# Side-chain edits in a nanobody against a Hydrogenobaculum DUF1858 protein

The target was a DUF1858 domain-containing protein from an unclassified Hydrogenobaculum: MNAVRISMDMTLVELFSVVPESRNLLMNYGLNKLIEEDVLDVLGDKLSVHGLFKISCVPEEEKYEVWNKIVSLTS

The starting binder was a 115-residue nanobody: QVQLQESGGGLVQPGGSLRLSCAASGSISSMLFMGWYRQPPGKQREWVATILRSGMTFYADSVKGRFAISRDNAKNTVYLQMNDLKPEDTAVYYCNAVSRAGSSWGQGTQVTVSS

Predicted starting complex, target first:
């Protein structure tokens, strides 16, 4: 069984395709707003996880806590 | 919650240009994204363009290459530069702004492209 490799430079769509549960973890970090405004289909294959954190102004410490939770899902 | 006021609409000939403005009652620098939508006569509101907090921009295929969204955080204003206008661009244009707290919409400005 091969470990799944992920990075914050993946687009949202790429990340969700390999780690579906990451949607729930990102919901409060701007993803819910993309869904509510019906633009996730337009933006999700171009906007990275890093980009999502940046537009949501997620504090650096919290960004790594959330990301580490997402990484933990890959094992 | 900010209030949004669109302006700059009007009557223009095909091939002409208009610049729409969306003035906000408060700071727009913290918005996750802002955008423009339009409602053509007798049709549902449709997405036109989005600008992210990062400055990244996205456009509907029907306006790509002709329209440009931009913003001026110092003036709390978002713009839509519309070039090479066509009759099918005729619509009421709406601005929105989305924050973590919610979204705001303007009242709309009419754009009519007719010879």
């Amino acid at each position: 069984m091969n470990a799944v490799r992920i990075s914050m430079d993946m687009t949202l769509v790429e990340l969700f395709s390999v780690v579906p549960e990451s949607r729930n973890l990102l919901m409060n970090y701007g993803l819910n707003k993309l869904i509510e405004e019906d633009v996730l289909d337009v933006l999700g294959d171009k906007l990275s996880v890093h980009g999502l954190f940046k537009i949501s102004c997620v504090p650096e410490e919290e960004k790594y806590e959330v990301w580490n939770k997402i990484v933990s899902l890959t094992s | 919650q900010v209030q949004l006021q669109e302006s700059g609409g009007g009557l223009v000939q095909p091939g002409g240009s208009l610049r729409l403005s969306c003035a906000a009652s408060g700071s727009i620098s913290s918005m996750l994204f802002m955008g423009w939508y339009r409602q053509p006569p007798g049709k549902q509101r449709e997405w036109v363009a989005t600008i992210l907090r990062s400055g990244m921009t996205f456009y509907a295929d029907s306006v790509k290459g002709r329209f440009a969204i931009s913003r001026d955080n110092a003036k709390n204003t978002v713009y839509l530069q519309m070039n090479d206008l066509k009759p099918e661009d005729t619509a009421v244009y709406y601005c929105n702004a989305v924050s973590r707290a919610g979204s705001s919409w303007g009242q709309g400005t009419q754009v009519t492209v007719s010879s």

The site was largely helical, with hydrophobic target residues such as L34, V39, L43 and I55 alongside the charged K33, E37 and K46. The nanobody met it with all three CDR loops and framework residue W47. Numbering is sequential along each chain, with no antibody scheme.

All structures and binding effects here were computed, and none was tested experimentally. Each mutant was made from and compared with the parent, the best design up to that point.

1. R53->V in CDR2 was predicted to diminish binding. The arginine had rested against target I55 and C57, whereas the mutant could not be placed reliably. Arginine has a long hydrocarbon stem beneath its charge, and valine may have lacked that reach.

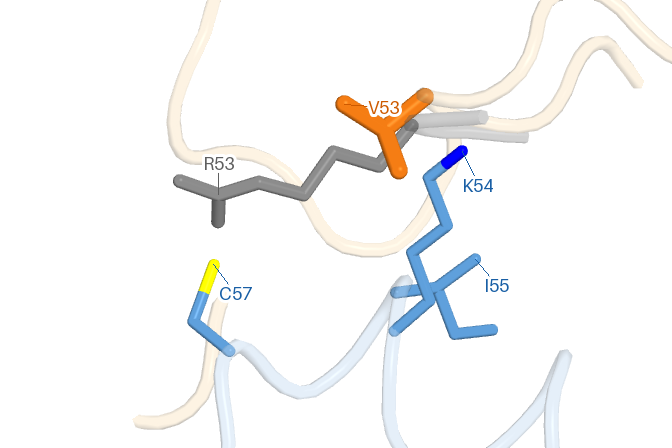
R53->V near target K54, I55 and C57, with the old side chain gray, the new one orange and target residues blue. The close-ups each come from a single predicted structure, whose polar contacts are dashed; a bond that most other predictions lack is treated as absent in the text.

2. F33->E in CDR1 was inferior by the score. The ring had contacted target K33, L34, E37 and V39, and no dependable pose emerged without it. Glutamate probably gave up nonpolar packing while bringing a negative charge close to target E37.

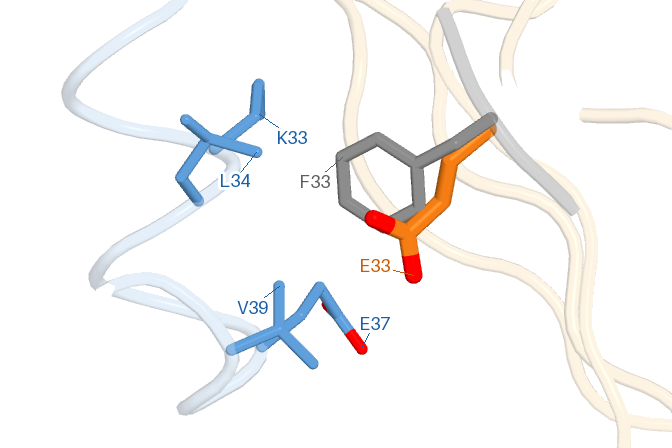
F33->E overlaid on the parent's pose, with target K33, L34, E37 and V39.

3. With F33->M, predicted binding was weaker. Methionine kept the position hydrophobic, but the mutant's placement was uncertain. The patch around target L34 and V39 seemed to need the broad, flat shape of phenylalanine as well as its greasiness.

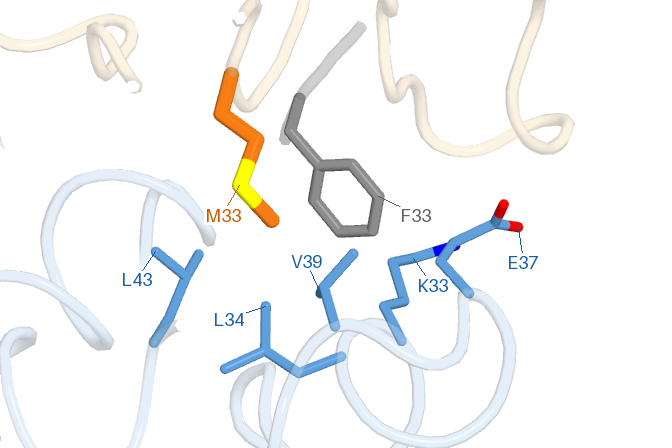
F33->M beside target K33, L34, E37, V39 and L43.

4. The calculation disfavored T50->I in CDR2. Threonine had only grazed target V39 and L43, and the mutant gave no trustworthy pose. Those slight contacts did not explain the loss.

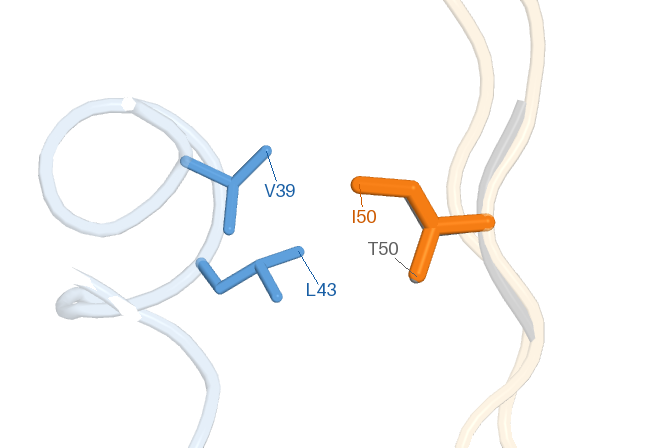
T50->I superimposed on the parent's pose, near target V39 and L43.

5. S103->G in CDR3 was predicted to diminish binding. Serine had formed a hydrogen bond with target E37. The mutant's geometry was unresolved, but glycine has no hydroxyl and loosens the backbone, and either effect could have mattered.

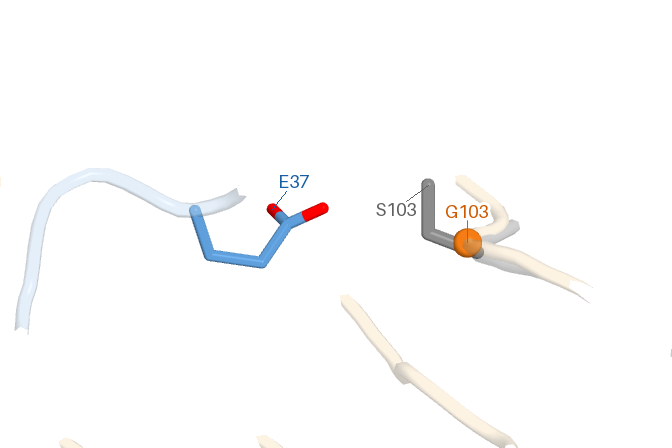
S103->G laid onto the parent's pose, with target E37.

6. Predicted binding was weaker for S54->R in CDR2. Serine had made only glancing contact with target I55, and the arginine mutant had no clear placement. A long, positive side chain may have been unwelcome beside target K54.

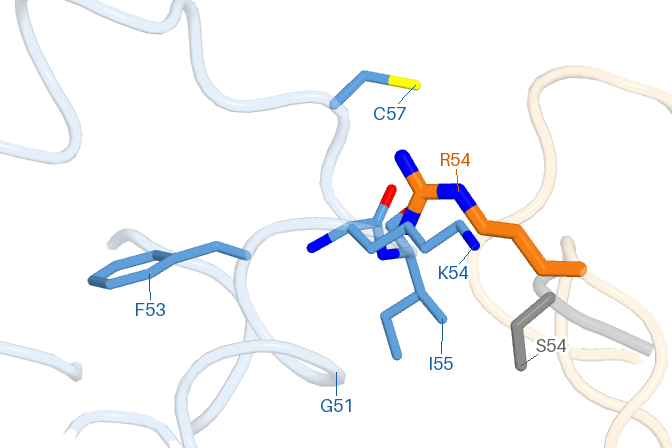
S54->R overlaid on the parent's pose, with target G51, F53, K54, I55 and C57.

7. V98->D in CDR3 was inferior by the score, leaving the starting design as the parent. Valine had sat against target K33 and E37. No reliable pose showed what aspartate did, but burying a carboxylate near target E37 plausibly cost more than any attraction to the lysine returned.

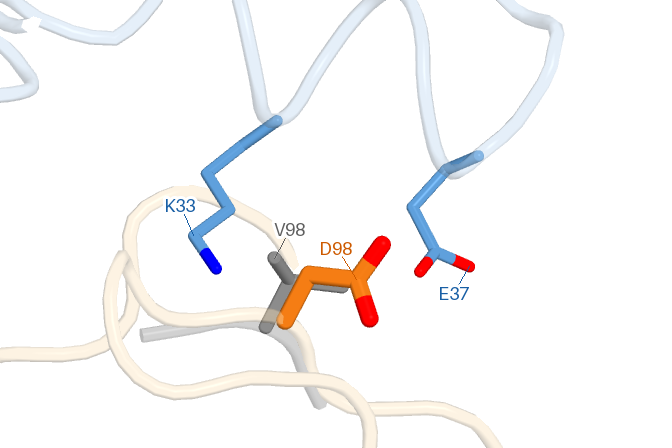
V98->D on the parent's pose, beside target K33 and E37.

8. L32->M in CDR1 was predicted to boost binding, and this mutant became the parent. Leucine had contacted only target K33, while methionine also reached G30, I55 and S56. Its flexible, unbranched chain apparently followed the surface better, outweighing a lost contact between binder L52 and target L47.

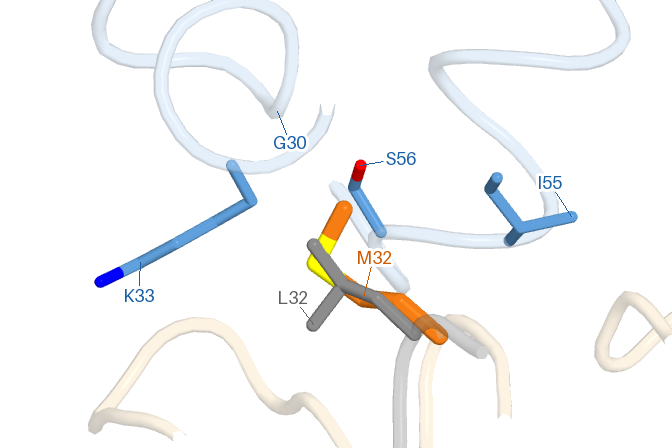
L32->M among target G30, K33, I55 and S56.

9. M32->V made predicted binding far weaker. Methionine had bridged two stretches of the target, G30 and K33 on one side and I55 and S56 on the other. The mutant could not be positioned with confidence, and valine was probably too short to span them.

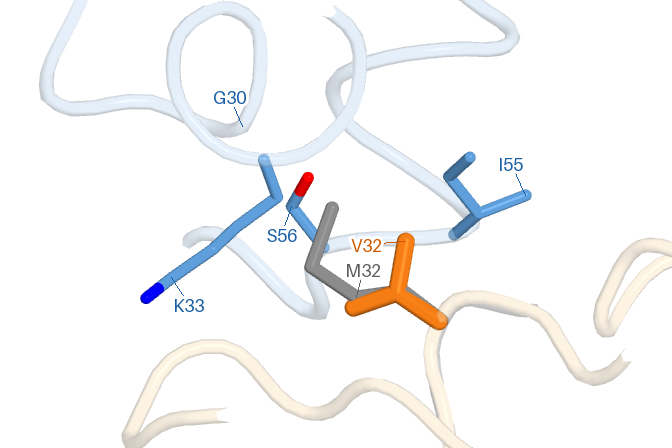
M32->V superimposed on the parent's pose, with target G30, K33, I55 and S56.

10. V98->W was strongly disfavored by the calculation. Valine's packing against target K33 and E37 gave way to an uncertain pose. Together with the aspartate result, this suggested a position suited to a small nonpolar group, with little room for an indole ring.

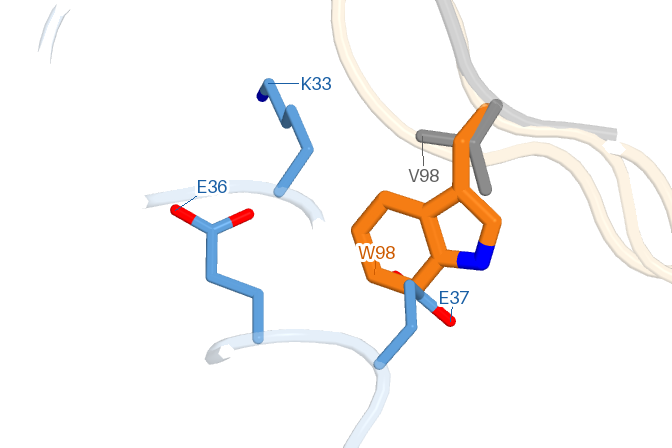
V98->W laid onto the parent's pose, near target K33, E36 and E37.

11. S54->L left predicted binding essentially unchanged, so the edit was not kept. Leucine lay against target K54 and I55, where serine had merely brushed I55. The extra contact alone was not enough to improve the design.

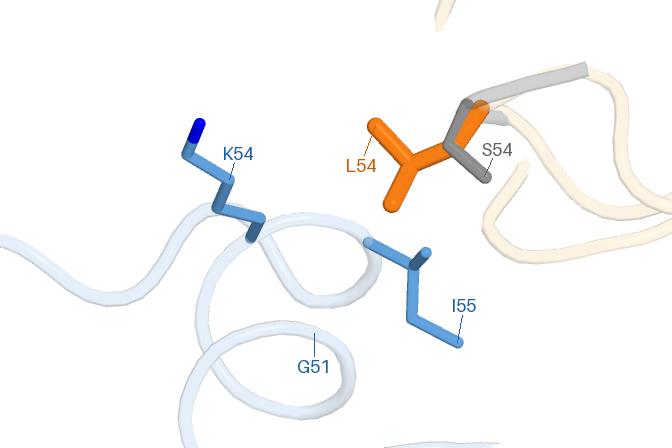
S54->L beside target G51, K54 and I55.

12. L52->F in CDR2 was far inferior by the score. In the parent, leucine had leaned on target I55, whereas the mutant lacked a convincing pose. Since both residues are hydrophobic, the ring's bulk and rigidity were the likelier problem.

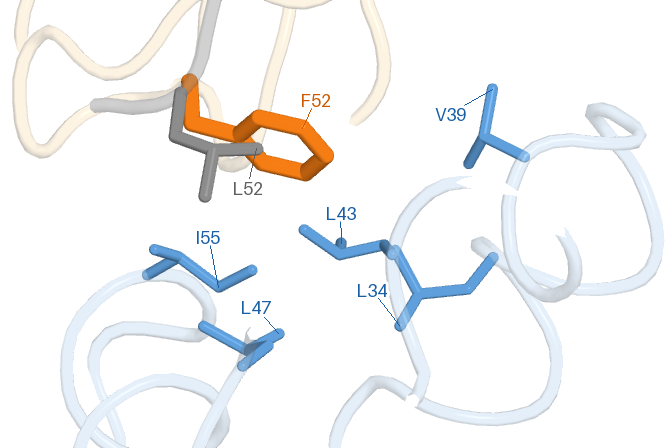
L52->F among target L34, V39, L43, L47 and I55.

13. M32->H was predicted to diminish binding sharply. No dependable arrangement replaced methionine's contacts with target G30, K33, I55 and S56. A stiff, polar imidazole was presumably a poor substitute for a pliable nonpolar chain.

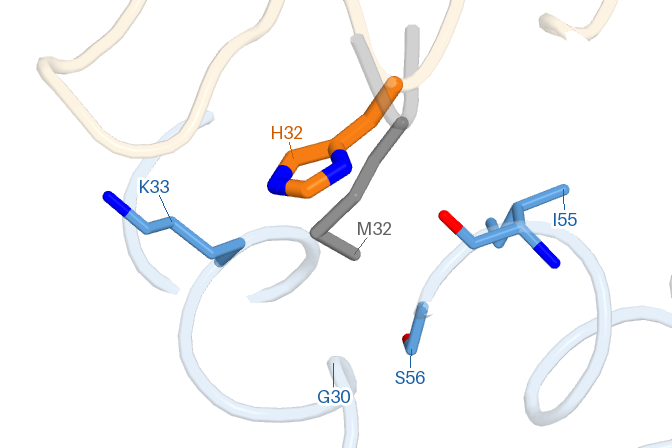
M32->H with target G30, K33, I55 and S56.

14. For L52->Y, predicted binding was much weaker. Leucine had touched target I55, and once again an aromatic replacement left the pose in doubt. Phenylalanine had fared similarly without a hydroxyl, which pointed to the ring as the shared difficulty.

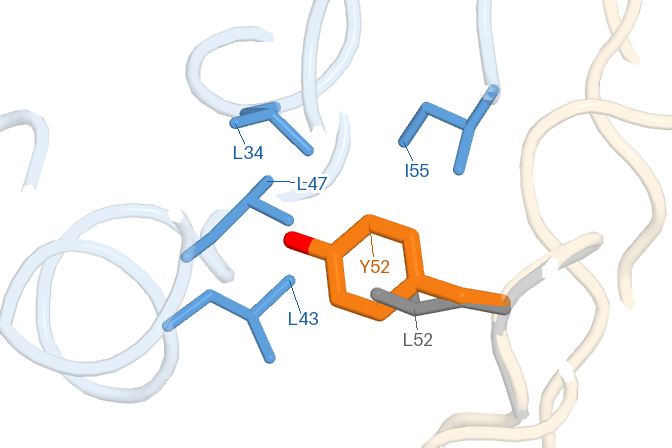
L52->Y overlaid on the parent's pose, with target L34, L43, L47 and I55.

15. The calculation heavily disfavored F33->V. Phenylalanine had covered target K33, L34, E37 and V39. The mutant's contacts could not be established, but a small branched side chain would likely have left much of that patch bare.

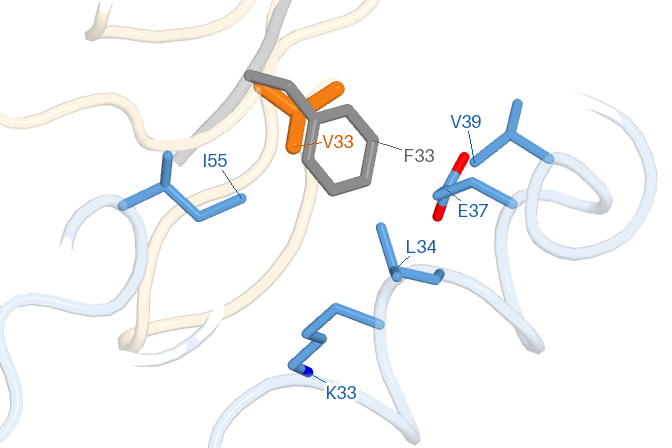
F33->V on the parent's pose, near target K33, L34, E37, V39 and I55.

16. F33->P was far inferior by the score. It removed the same ring from the patch around target L34 and V39 and yielded no reliable placement. Proline also restricts the backbone and may have distorted CDR1, including the neighboring binder M32.

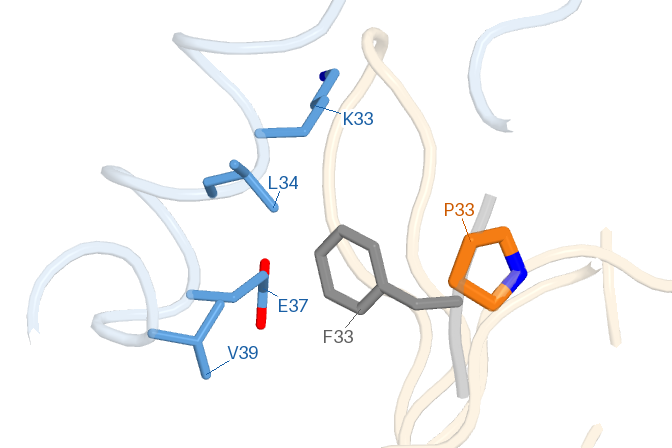
F33->P superimposed on the parent's pose, with target K33, L34, E37 and V39.

17. S54->I was superior by the score and joined M32 in the parent. Like leucine, isoleucine packed against target K54 and I55, improving on serine's faint contact. In addition, binder L52 gained contacts with target L43 and L47, and binder M56 with target K46. Isoleucine branches closer to the backbone than leucine does, which may have seated CDR2 more snugly.

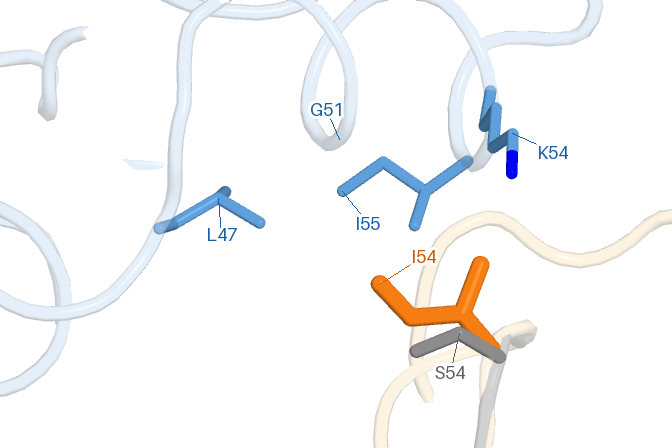
S54->I beside target L47, G51, K54 and I55.

18. R100->Y in CDR3 was predicted to diminish binding. In this parent, arginine had hydrogen-bonded to the backbone of target N28 and rested on target S56. Tyrosine instead made a hydrogen bond through its own backbone to target K33. Binder L52 also lost target L43, and binder M56 lost target K46, hinting that the ring shifted the wider interface.

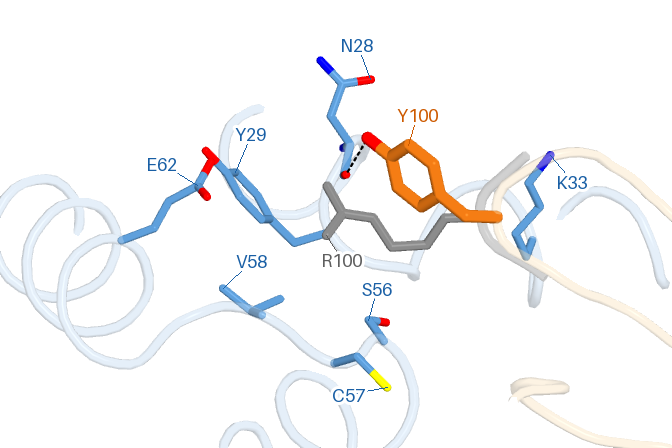
R100->Y with target N28, Y29, K33, S56, C57, V58 and E62.

19. With R100->M, predicted binding was stronger, and the edit was kept. Methionine gave up arginine's hydrogen bond to target N28, retained target S56 and added packing against target Y29 and G30. A slim nonpolar chain seemed to suit these loops better than either a charged tip or a ring.

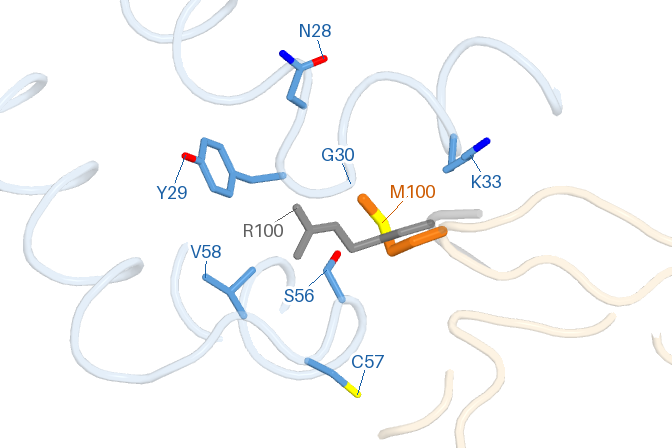
R100->M with target N28, Y29, G30, K33, S56, C57 and V58.

The best design overall carried L32->M/S54->I/R100->M: QVQLQESGGGLVQPGGSLRLSCAASGSISSMMFMGWYRQPPGKQREWVATILRIGMTFYADSVKGRFAISRDNAKNTVYLQMNDLKPEDTAVYYCNAVSMAGSSWGQGTQVTVSS

It was far superior to the start by the score, although its modeled interface was only moderately confident.

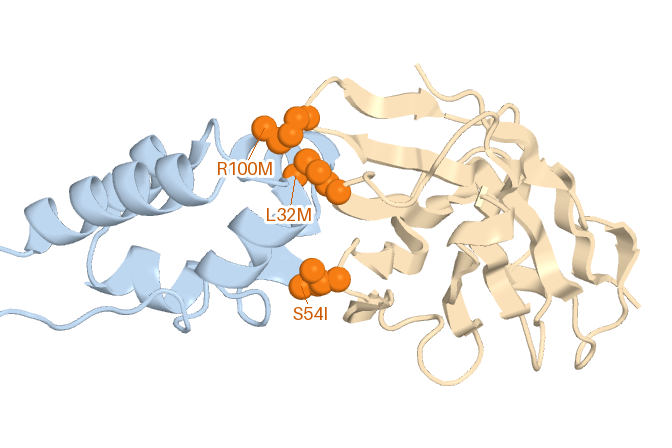
The final complex, with the target pale blue, the binder pale orange and the side chains from L32->M/S54->I/R100->M as orange spheres.

Against this target, the predictions favored nonpolar side chains of particular shapes. In CDR1, binder F33 covered target K33, L34, E37 and V39, and it outperformed every replacement, though no other aromatic was tried. Flexible methionines were preferred at binder positions 32 and 100, where each reached both target G30 and S56.

In CDR2, the calculation favored leucine at 52, which ended up against target L43 and L47, and isoleucine at 54, against target K54 and I55. The long binder R53 contacted target I55 and C57 and hydrogen-bonded to the backbone of target K54. Binder W47, M56 and F58 supplied further packing but were never varied.

Near target E37, the preferred binder residues were the compact V98 and serine rather than glycine at 103. The final model no longer showed that serine's hydrogen bond, however, and had binder Y37 bonded to the backbone of target E37.

On the binder, the predictions argued against acidic residues at 33 and 98, arginine at 54, isoleucine at 50, shorter side chains at 32, 33 and 53, and the rings tried at 32, 52, 98 and 100. Added hydrophobicity appeared to help only where the side chain's length and branching matched the surface.